Q: A tyrosine sits beside valines on one strand of the target, an Ig-like domain-containing protein from Caenorhabditis. What binder goes with it?

The target sequence: MDFTDHTVGSPVINRSSYFKQDFRLGYKLKLFCEASGSPRPAIVWYHRGVQVDPDHNRTIRNTMHGTTIASYLDIDPSSIGDKGEYECVATNGKGSRVKKFLTDYQY

The starting antibody Fv: VH: QVQLVQSEAEVKKPGSSVKVSCKASGGTYNLFIMSWVRQAPGQGLEWMGGILYVFDVANYAQKFQGRVTITADKSTSTAYMELSSLRSEDTAVYYCARESLSRLSSNDDAGDYWGQGTLVTVSS VL: DIQMTQSPSSLSASVGDRVTITCRASQSIEYDLNWYQQKPGKAPKLLIYAASFLESGVPSRFSGSGSGTDFTLTISSLQPEDFATYYCQQDDDRSYTFGQGTKVEIK

The two are predicted to dock like this:
């Protein structure tokens, strides 16, 4: 009957880094997010509401297996500006799922 | 700063549909969900669904799956909620709310914003 | 969908009282818990996000605590403008849910 049920196949977060992520200034900050769905979701990373674009200090690596995508955000070296709220956003045409992280640094 | 202005109150018959609009002004879009929340007279708040603007993808509460459709028109900065197969228990005030995913954002538009509410009355 | 249960459903208090409202989630939501205040005829107003962070412009007498399944909103010294209904809401799942509300009334 209900072929318009948009929750069927919508993304779920299977595994991720813990919510609170402390880092040492100048060392690597690593965040991880894994989602499944049908169709397989895309993962996009945000920091303070701005999409994280790869550069020579930031890399995003995705691995895909079946209906699953695992995404790794590495920031190396980290700096004071890398503190704060991060989000991994998993989306497909069926829905979205957001995982939030809060990072802070130690001297 | 963001203002959300909703369409006017409506009176509907059981079995019909209603489409409520929510127009944003005074700001720019960023990473947020435009949610729809209703409140029946004397009752609590009930989340119906929301659309993640940047990806134009909606999630729905299970209770409303199949009856509610949430869309956005970015060219007019307007979100819509359409509820079909109306019943008398759907009589409520319907709010739109813009919920920032990153509340620690440096964006001046960060934070939560609510529309004024739209009363939908379902009666024969 | 995750169920959110508030306690108490209502309470009576005097100006200057310390007020505590609790919220329990049917499964762990980590820190993904918001608190809203609503006065009659008005849209809700966000007070606390991520369990413990004060929204801009919210008085410091409001505080939030908890993680996982058990959360608390505290008003350290109740003021006349604080008589309202308070709602918790989880935003951990793809479907957000509200608690049933707690009405704070004048004694």
């Amino acid at each position: 009957m209900d072929f318009t049920d948009h929750t069927v196949g919508s993304p779920v977060i299977n595994r991720s880094s813990y919510f609170k992520q402390d880092f040492r200034l100048g060392y690597k900050l690593k965040l991880f997010c894994e989602a499944s769905g049908s169709p397989r979701p895309a993962i996009v990373w945000y920091h303070r509401g701005v999409q994280v674009d790869p550069d020579h200090n930031r890399t995003i690596r995705n691995t895909m297996h079946g209906t699953t995508i695992a995404s790794y955000l590495d920031i190396d070296p980290s700096s004071i500006g890398d503190k704060g709220e991060y989000e991994c956003v998993a989306t497909n045409g069926k829905g979205s799922r957001v995982k939030k992280f809060l990072t802070d640094y130690q001297y | 700063q963001v203002q959300l202005v909703q369409s006017e109150a409506e009176v509907k018959k059981p079995g019909s549909s209603v489409k409520v609009s929510c127009k944003a002004s005074g700001g720019t879009y960023n990473l947020f969900i435009m949610s729809w929340v209703r409140q029946a007279p004397g009752q609590g708040l009930e989340w119906m669904g929301g659309i993640l603007y940047v990806f134009d993808v909606a999630n729905y509460a299970q209770k409303f799956q199949g009856r509610v459709t949430i869309t956005a028109d970015k060219s007019t900065s307007t979100a819509y909620m359409e509820l079909s197969s109306l019943r008398s228990e759907d009589t409520a005030v319907y709010y739109c709310a813009r919920e920032s995913l990153s509340r620690l954002s440096s964006n001046d538009d960060a934070g939560d914003y609510w529309g004024q509410g739209t009363l939908v009355t379902v009666s024969s | 969908d995750i169920q959110m249960t508030q306690s108490p459903s209502s309470l009576s208090a005097s100006v200057g009282d310390r007020v505590t409202i609790t919220c329990r989630a049917s499964q762990s939501i980590e820190y993904d818990l918001n608190w809203y205040q609503q006065k009659p005829g008005k849209a809700p107003k966000l007070l606390i996000y991520a369990a413990s962070f004060l929204e801009s412009g919210v008085p410091s007498r409001f505080s939030g605590s908890g993680s996982g399944t058990d959360f608390t909103l505290t008003i350290s010294s109740l003021q006349p403008e604080d008589f309202a209904t308070y709602y918790c809401q989880q935003d951990d799942d793809r479907s957000y849910t509200f608690g049933q509300g707690t009405k704070v009334e004048i004694k």

A: In that Fv, numbered sequentially along each chain, heavy-chain Phe55 rests on the tyrosine, target Tyr46, while light-chain acids meet target Arg97, Lys99 and Lys100. All structures and outcomes here are model predictions, untested by experiment.

Q: Are heavy-chain N59S and R103V with light-chain D92Q predicted to improve recognition?

A: No, it worsens sharply. Originally, Asn59 hydrogen-bonds to target Ser96, and the backbones of Arg103 and Asp92 to target Glu85 and Arg97. The variant cannot be placed reliably, so the cause is unclear.

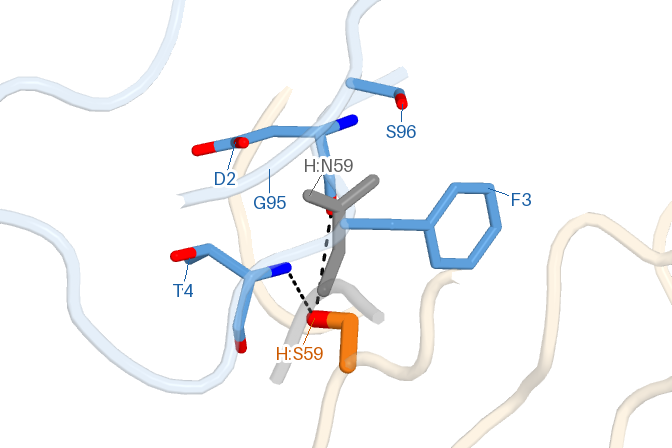
Heavy-chain N59S near target Gly95 and Ser96, with the old side chain gray, the new orange and target residues blue. Dashes in these pictures mark polar contacts in a single prediction; the text follows the consensus of the predictions, so the two can differ.

Q: Do heavy-chain A58Q and light-chain D32E and D93Q leave predicted binding intact?

A: No, they badly impair it. Ala58 and Asp32 make little contact, but Asp93 forms a salt bridge with target Arg97. Neutral glutamine cannot, which may explain why no dependable arrangement emerges.

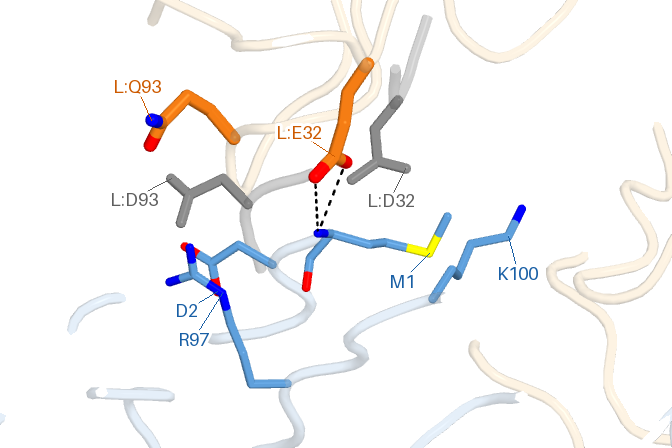
Light-chain D93Q and D32E with target Arg97 and Lys100.

Q: Are heavy-chain S102K and S105Q with light-chain F53Y expected to increase affinity?

A: No; a large decrease is expected. Both CDR-H3 serines lie against target Arg48, Ser102 also bonding to target Gly49, Glu85 and Glu87, while Phe53 covers target Leu102. Longer side chains may crowd the serines' niche, though the variant's placement is uncertain.

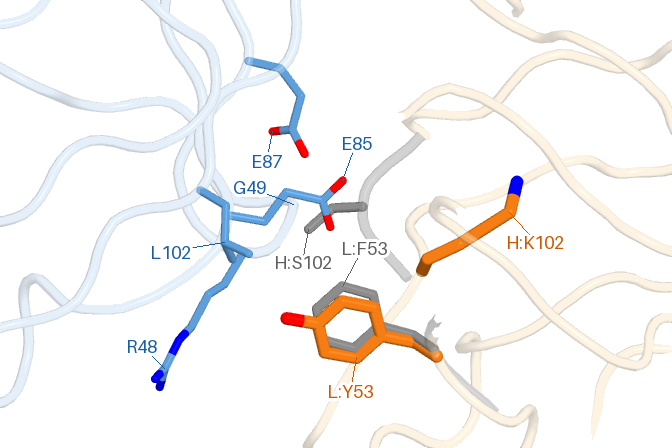
Heavy-chain S102K and light-chain F53Y, overlaid on the earlier pose, with target Arg48, Glu85 and Leu102.

Q: Do heavy-chain F55M and N59T with light-chain R94Y improve modelled recognition?

A: No, it falls steeply, with no trustworthy pose. Phe55 in CDR-H2 spans target Val44, Tyr46, Val89 and Thr91, a patch that may prefer a flat ring to flexible methionine. But Asn59's bonds and Arg94's contact with target Thr7 are also at stake.

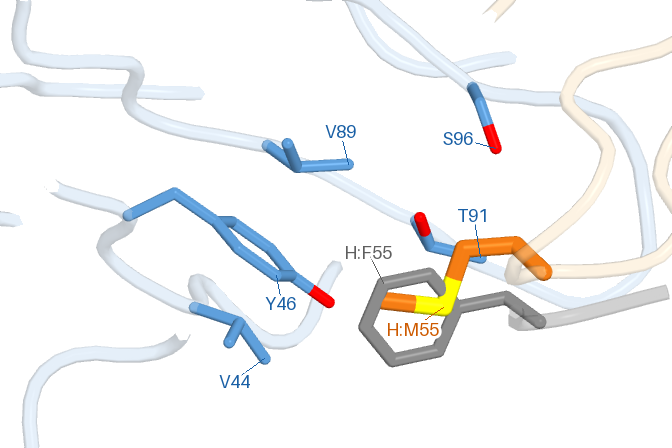
Heavy-chain F55M with target Val44, Tyr46, Val89 and Thr91.

Q: Does predicted binding survive light-chain D92L and S95F?

A: No, it suffers heavily. In CDR-L3, Asp92 bonds to target Arg97 through its backbone, and Ser95 has no lasting partner. The variant finds no settled position, and those contacts do not say why.

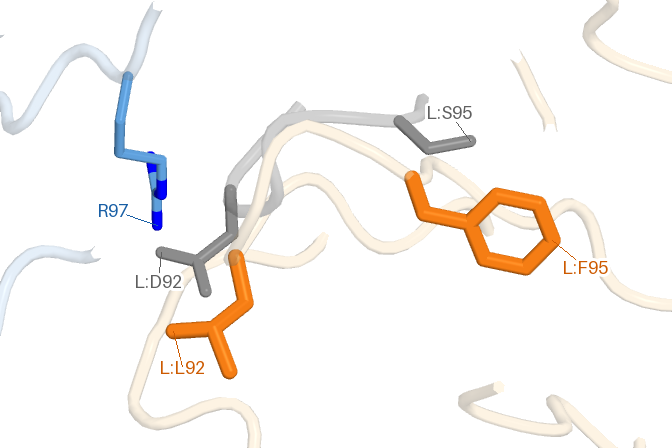
Light-chain D92L and S95F near target Arg97.

Q: Should heavy-chain R103K and L104V with light-chain D92E raise affinity?

A: No; a steep drop is expected, without a credible pose. Arg103 and Leu104 hold target Glu85 through their backbones, and Leu104 touches target Leu102. Shorter, branched valine might disturb that fit, but these conservative swaps are not separated.

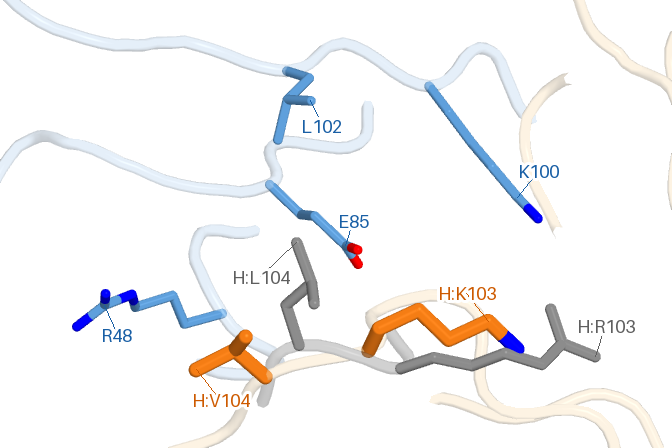
Heavy-chain L104V and R103K with target Glu85, Lys100 and Leu102.

Q: Are light-chain D92L, R94G and S95F predicted to improve recognition?

A: Yes, it improves, and this becomes the current lead. Position 92 loses its backbone bond and position 94 its touch on target Thr7, but Phe95 settles against target His6 and Arg97. The binder shifts: light-chain Asp32 and Asp91 gain bonds to target Lys100, while heavy-chain Ser102 loses some of its own. Only R94G separates this from the earlier D92L and S95F step, so glycine may give the loop room or flexibility to accommodate them.

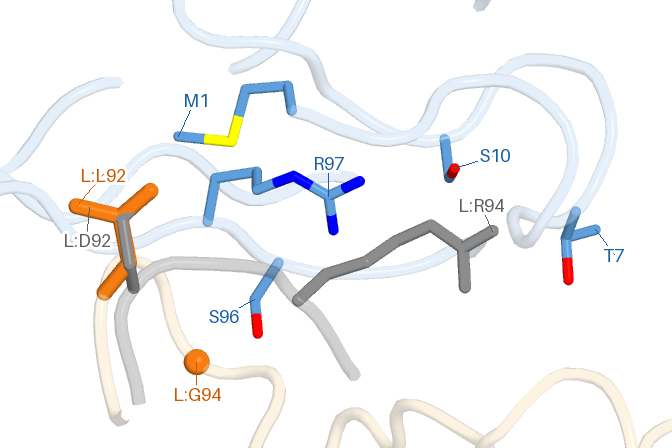
Light-chain R94G and D92L with target Thr7, Ser96 and Arg97.

Q: Do heavy-chain Y29Q and L31M with light-chain F95Y leave modelled binding intact?

A: No, they impair it. Met31 keeps leucine's contacts with target Tyr46 and Gly49, but Gln29 loses tyrosine's contact with Gly49, and Tyr95 keeps target Arg97 without His6. Thinner packing is a plausible cause.

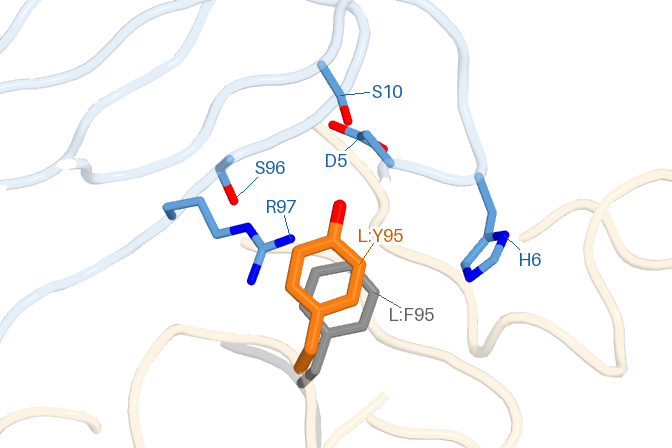
Light-chain F95Y with target His6 and Arg97.

Q: Are heavy-chain D56L and L104M expected to increase affinity?

A: Yes, an increase is expected, and both swaps join the current lead. Met104 keeps the hold on target Glu85 and reaches target Leu102, which leucine no longer touches after the shift. Its longer, flexible side chain may help. Position 56 has no steady contact either way, though an indirect contribution remains possible.

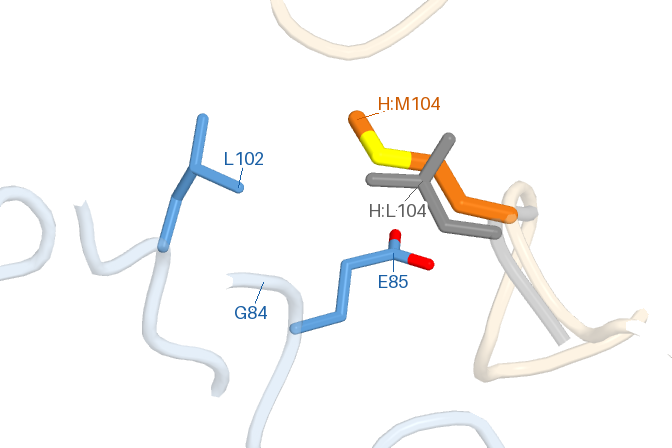
Heavy-chain L104M with target Glu85 and Leu102.

Q: Do heavy-chain L31Y and light-chain D91Y improve predicted recognition?

A: No, it worsens greatly, and placement becomes unreliable. Leu31 fits against target Tyr46 and Gly49, and Asp91 pairs with target Lys100. Added bulk or the missing charge could be responsible.

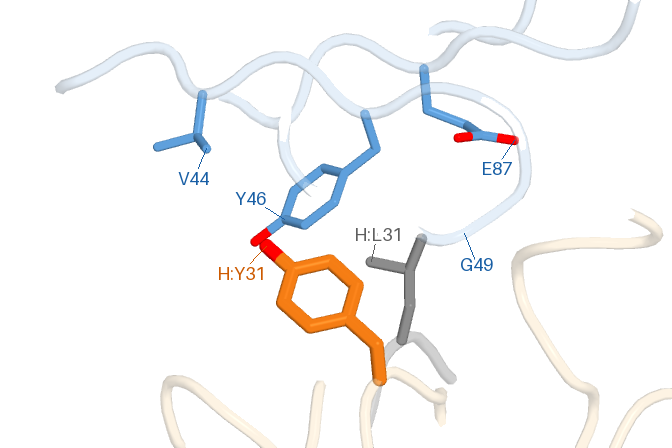
Heavy-chain L31Y, overlaid on the earlier pose, with target Tyr46 and Gly49.

Q: Do heavy-chain S106D and D108E with light-chain D32S preserve predicted binding?

A: Yes, it is essentially untouched, and the current lead stays. Previously unengaged, position 106 gains a salt bridge to target Arg48, while position 32 loses one to target Lys100; position 108 stays out of contact. Gain and loss may cancel.

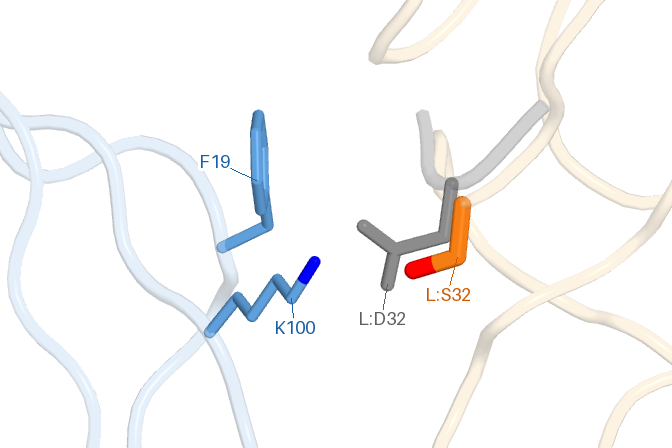
Light-chain D32S with target Phe19 and Lys100.

Q: Are heavy-chain L31E, F55H and S102E expected to strengthen binding?

A: No; a large loss is expected, with no convincing pose. Leu31 and Phe55 give up nonpolar side chains on the patch around target Tyr46 and Val89. Ser102 bonds to target Glu85, which would probably repel a glutamate.

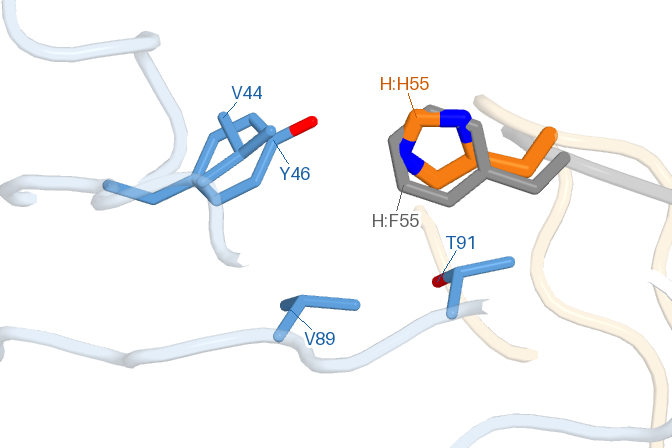
Heavy-chain F55H with target Val44, Tyr46, Val89 and Thr91.

Q: Do heavy-chain L31F and L52Y improve modelled recognition?

A: No, it worsens. Phe31 extends leucine's reach to target Glu87 and Val89, and Tyr52 presses on target Val89 and Ser96, which leucine only grazes. However, heavy-chain Asn59 loses a bond to Ser96, heavy-chain Leu101 leaves target Val98, and light-chain Asp32 releases target Lys100. The rings may gain local contact at the expense of overall fit.

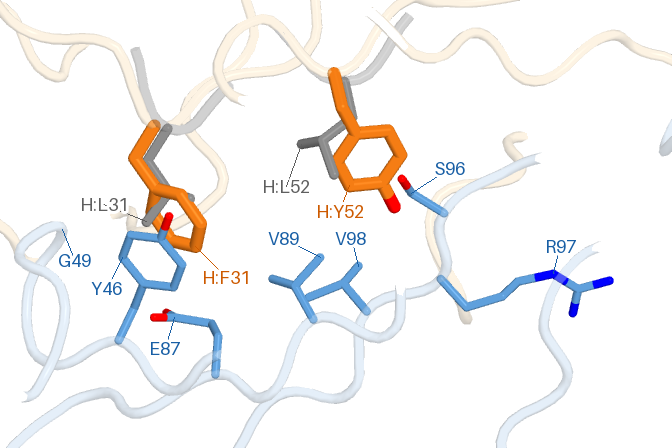
Heavy-chain L31F and L52Y with target Tyr46, Glu87, Val89 and Ser96.

Q: Do heavy-chain M104H and light-chain F95L leave predicted binding intact?

A: No, they severely impair it. The binder moves: His104 lacks methionine's contacts with target Glu85 and Leu102, and Leu95 lacks phenylalanine's with target Arg97. Either loss could unseat it.

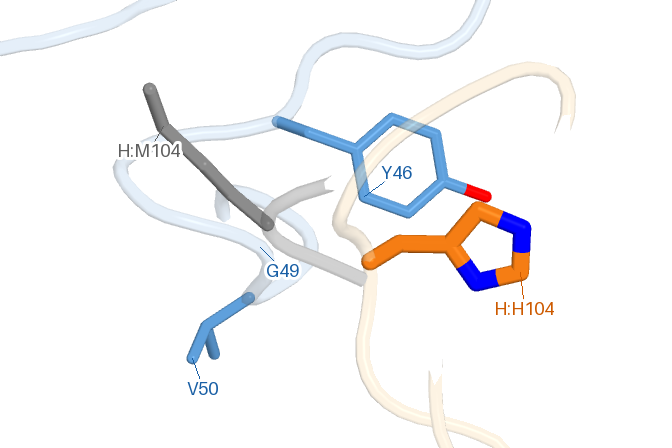
Heavy-chain M104H, with the old binder overlaid on the new pose, near target Tyr46, Gly49 and Val50.

Q: Should heavy-chain L56G and M104L with light-chain F95P raise affinity?

A: No; a marked fall is expected, and no pose is dependable. Leu56 has no steady partner, and leucine at 104 serves in earlier leads. That casts suspicion on proline, which removes the ring lying on target Arg97 and constrains the backbone, but no swap is isolated.

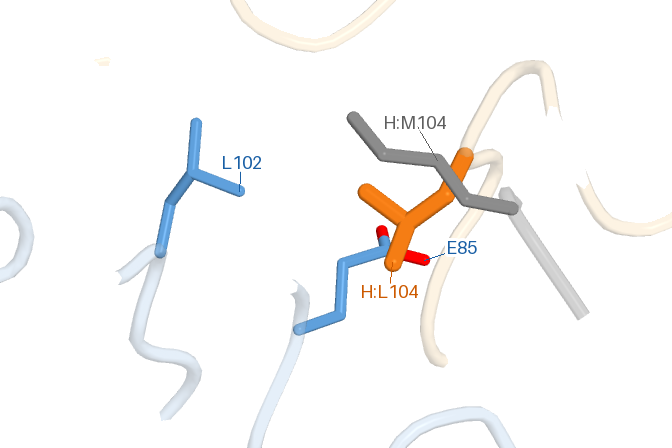
Heavy-chain M104L, overlaid on the earlier pose, with target Glu85 and Leu102.

Q: Are heavy-chain F55L and S102N with light-chain F53V predicted to improve recognition?

A: No, it worsens substantially. Leu55 keeps target Thr91 but loses Val44 and Val89, and Val53 falls short of target Leu102. Asn102 trades serine's bonds to target Gly49 and Glu85 for target Glu87 and Phe101, while heavy-chain Met104 loses its bond to Glu85. The new bonds apparently cannot offset these losses.

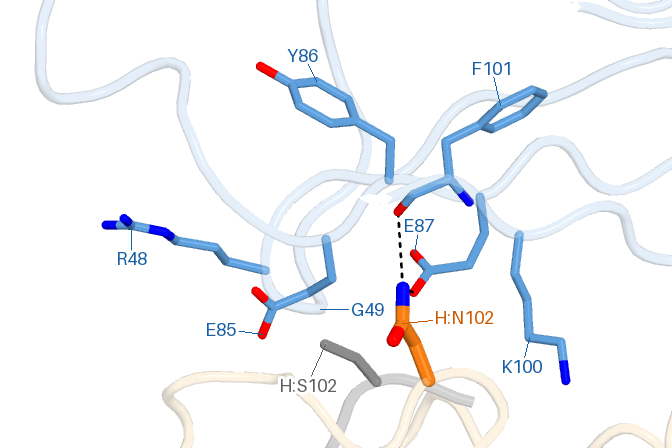
Heavy-chain S102N with target Glu85, Glu87 and Phe101.

Q: Does modelled binding withstand light-chain F53W and D91R?

A: No, it is much weaker. Trp53 only brushes target Leu102, where phenylalanine sits firmly. Arg91 replaces a salt bridge with a positive charge beside target Lys100, and light-chain Asp32 loses that lysine too. Repulsion probably contributes.

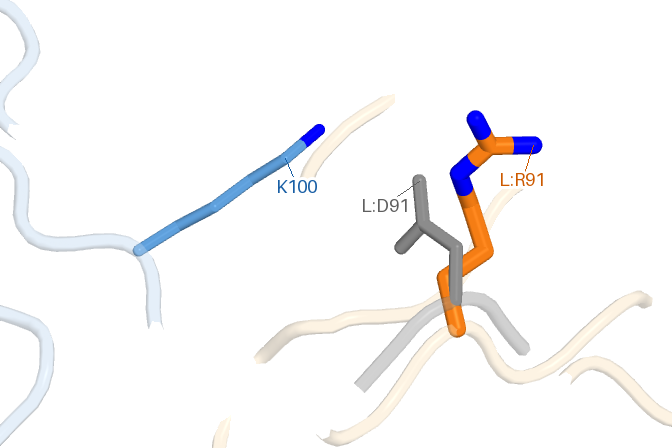
Light-chain D91R with target Lys100.

Q: Which design comes out best?

A: The one carrying heavy-chain D56L and L104M with light-chain D92L, R94G and S95F. Its predicted binding is far better than the start's, with moderate confidence in the interface.

Its sequence: VH: QVQLVQSEAEVKKPGSSVKVSCKASGGTYNLFIMSWVRQAPGQGLEWMGGILYVFLVANYAQKFQGRVTITADKSTSTAYMELSSLRSEDTAVYYCARESLSRMSSNDDAGDYWGQGTLVTVSS VL: DIQMTQSPSSLSASVGDRVTITCRASQSIEYDLNWYQQKPGKAPKLLIYAASFLESGVPSRFSGSGSGTDFTLTISSLQPEDFATYYCQQDLDGFYTFGQGTKVEIK

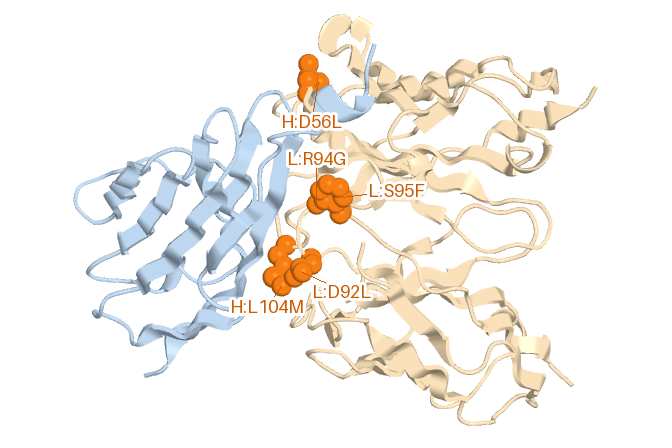
The whole final complex, with the target pale blue, the binder pale orange and changed side chains as orange spheres.

Q: What does this target want from a binder?

A: Since the swaps come in groups, single-position preferences are inferences. On the heavy chain, the predictions favor Phe55 and a modestly sized Leu31 on the patch around target Tyr46 and Val89, and Asn59 bonding to target Ser96. They also favor a small Ser102 and the neighboring backbone holding target Glu85, with Met104 reaching target Leu102.

On the light chain, they favor acids at 30, 91 and 93 facing target Lys99, Lys100 and Arg97, respectively. Phe53 suits target Leu102, and Phe95 suits target Arg97 when accompanied by Gly94.

They disfavor designs that place a positive charge beside target Lys100, enlarge heavy-chain 31 or 102, or replace the contacting phenylalanines. Extra contacts offer no predicted benefit when they cost established ones.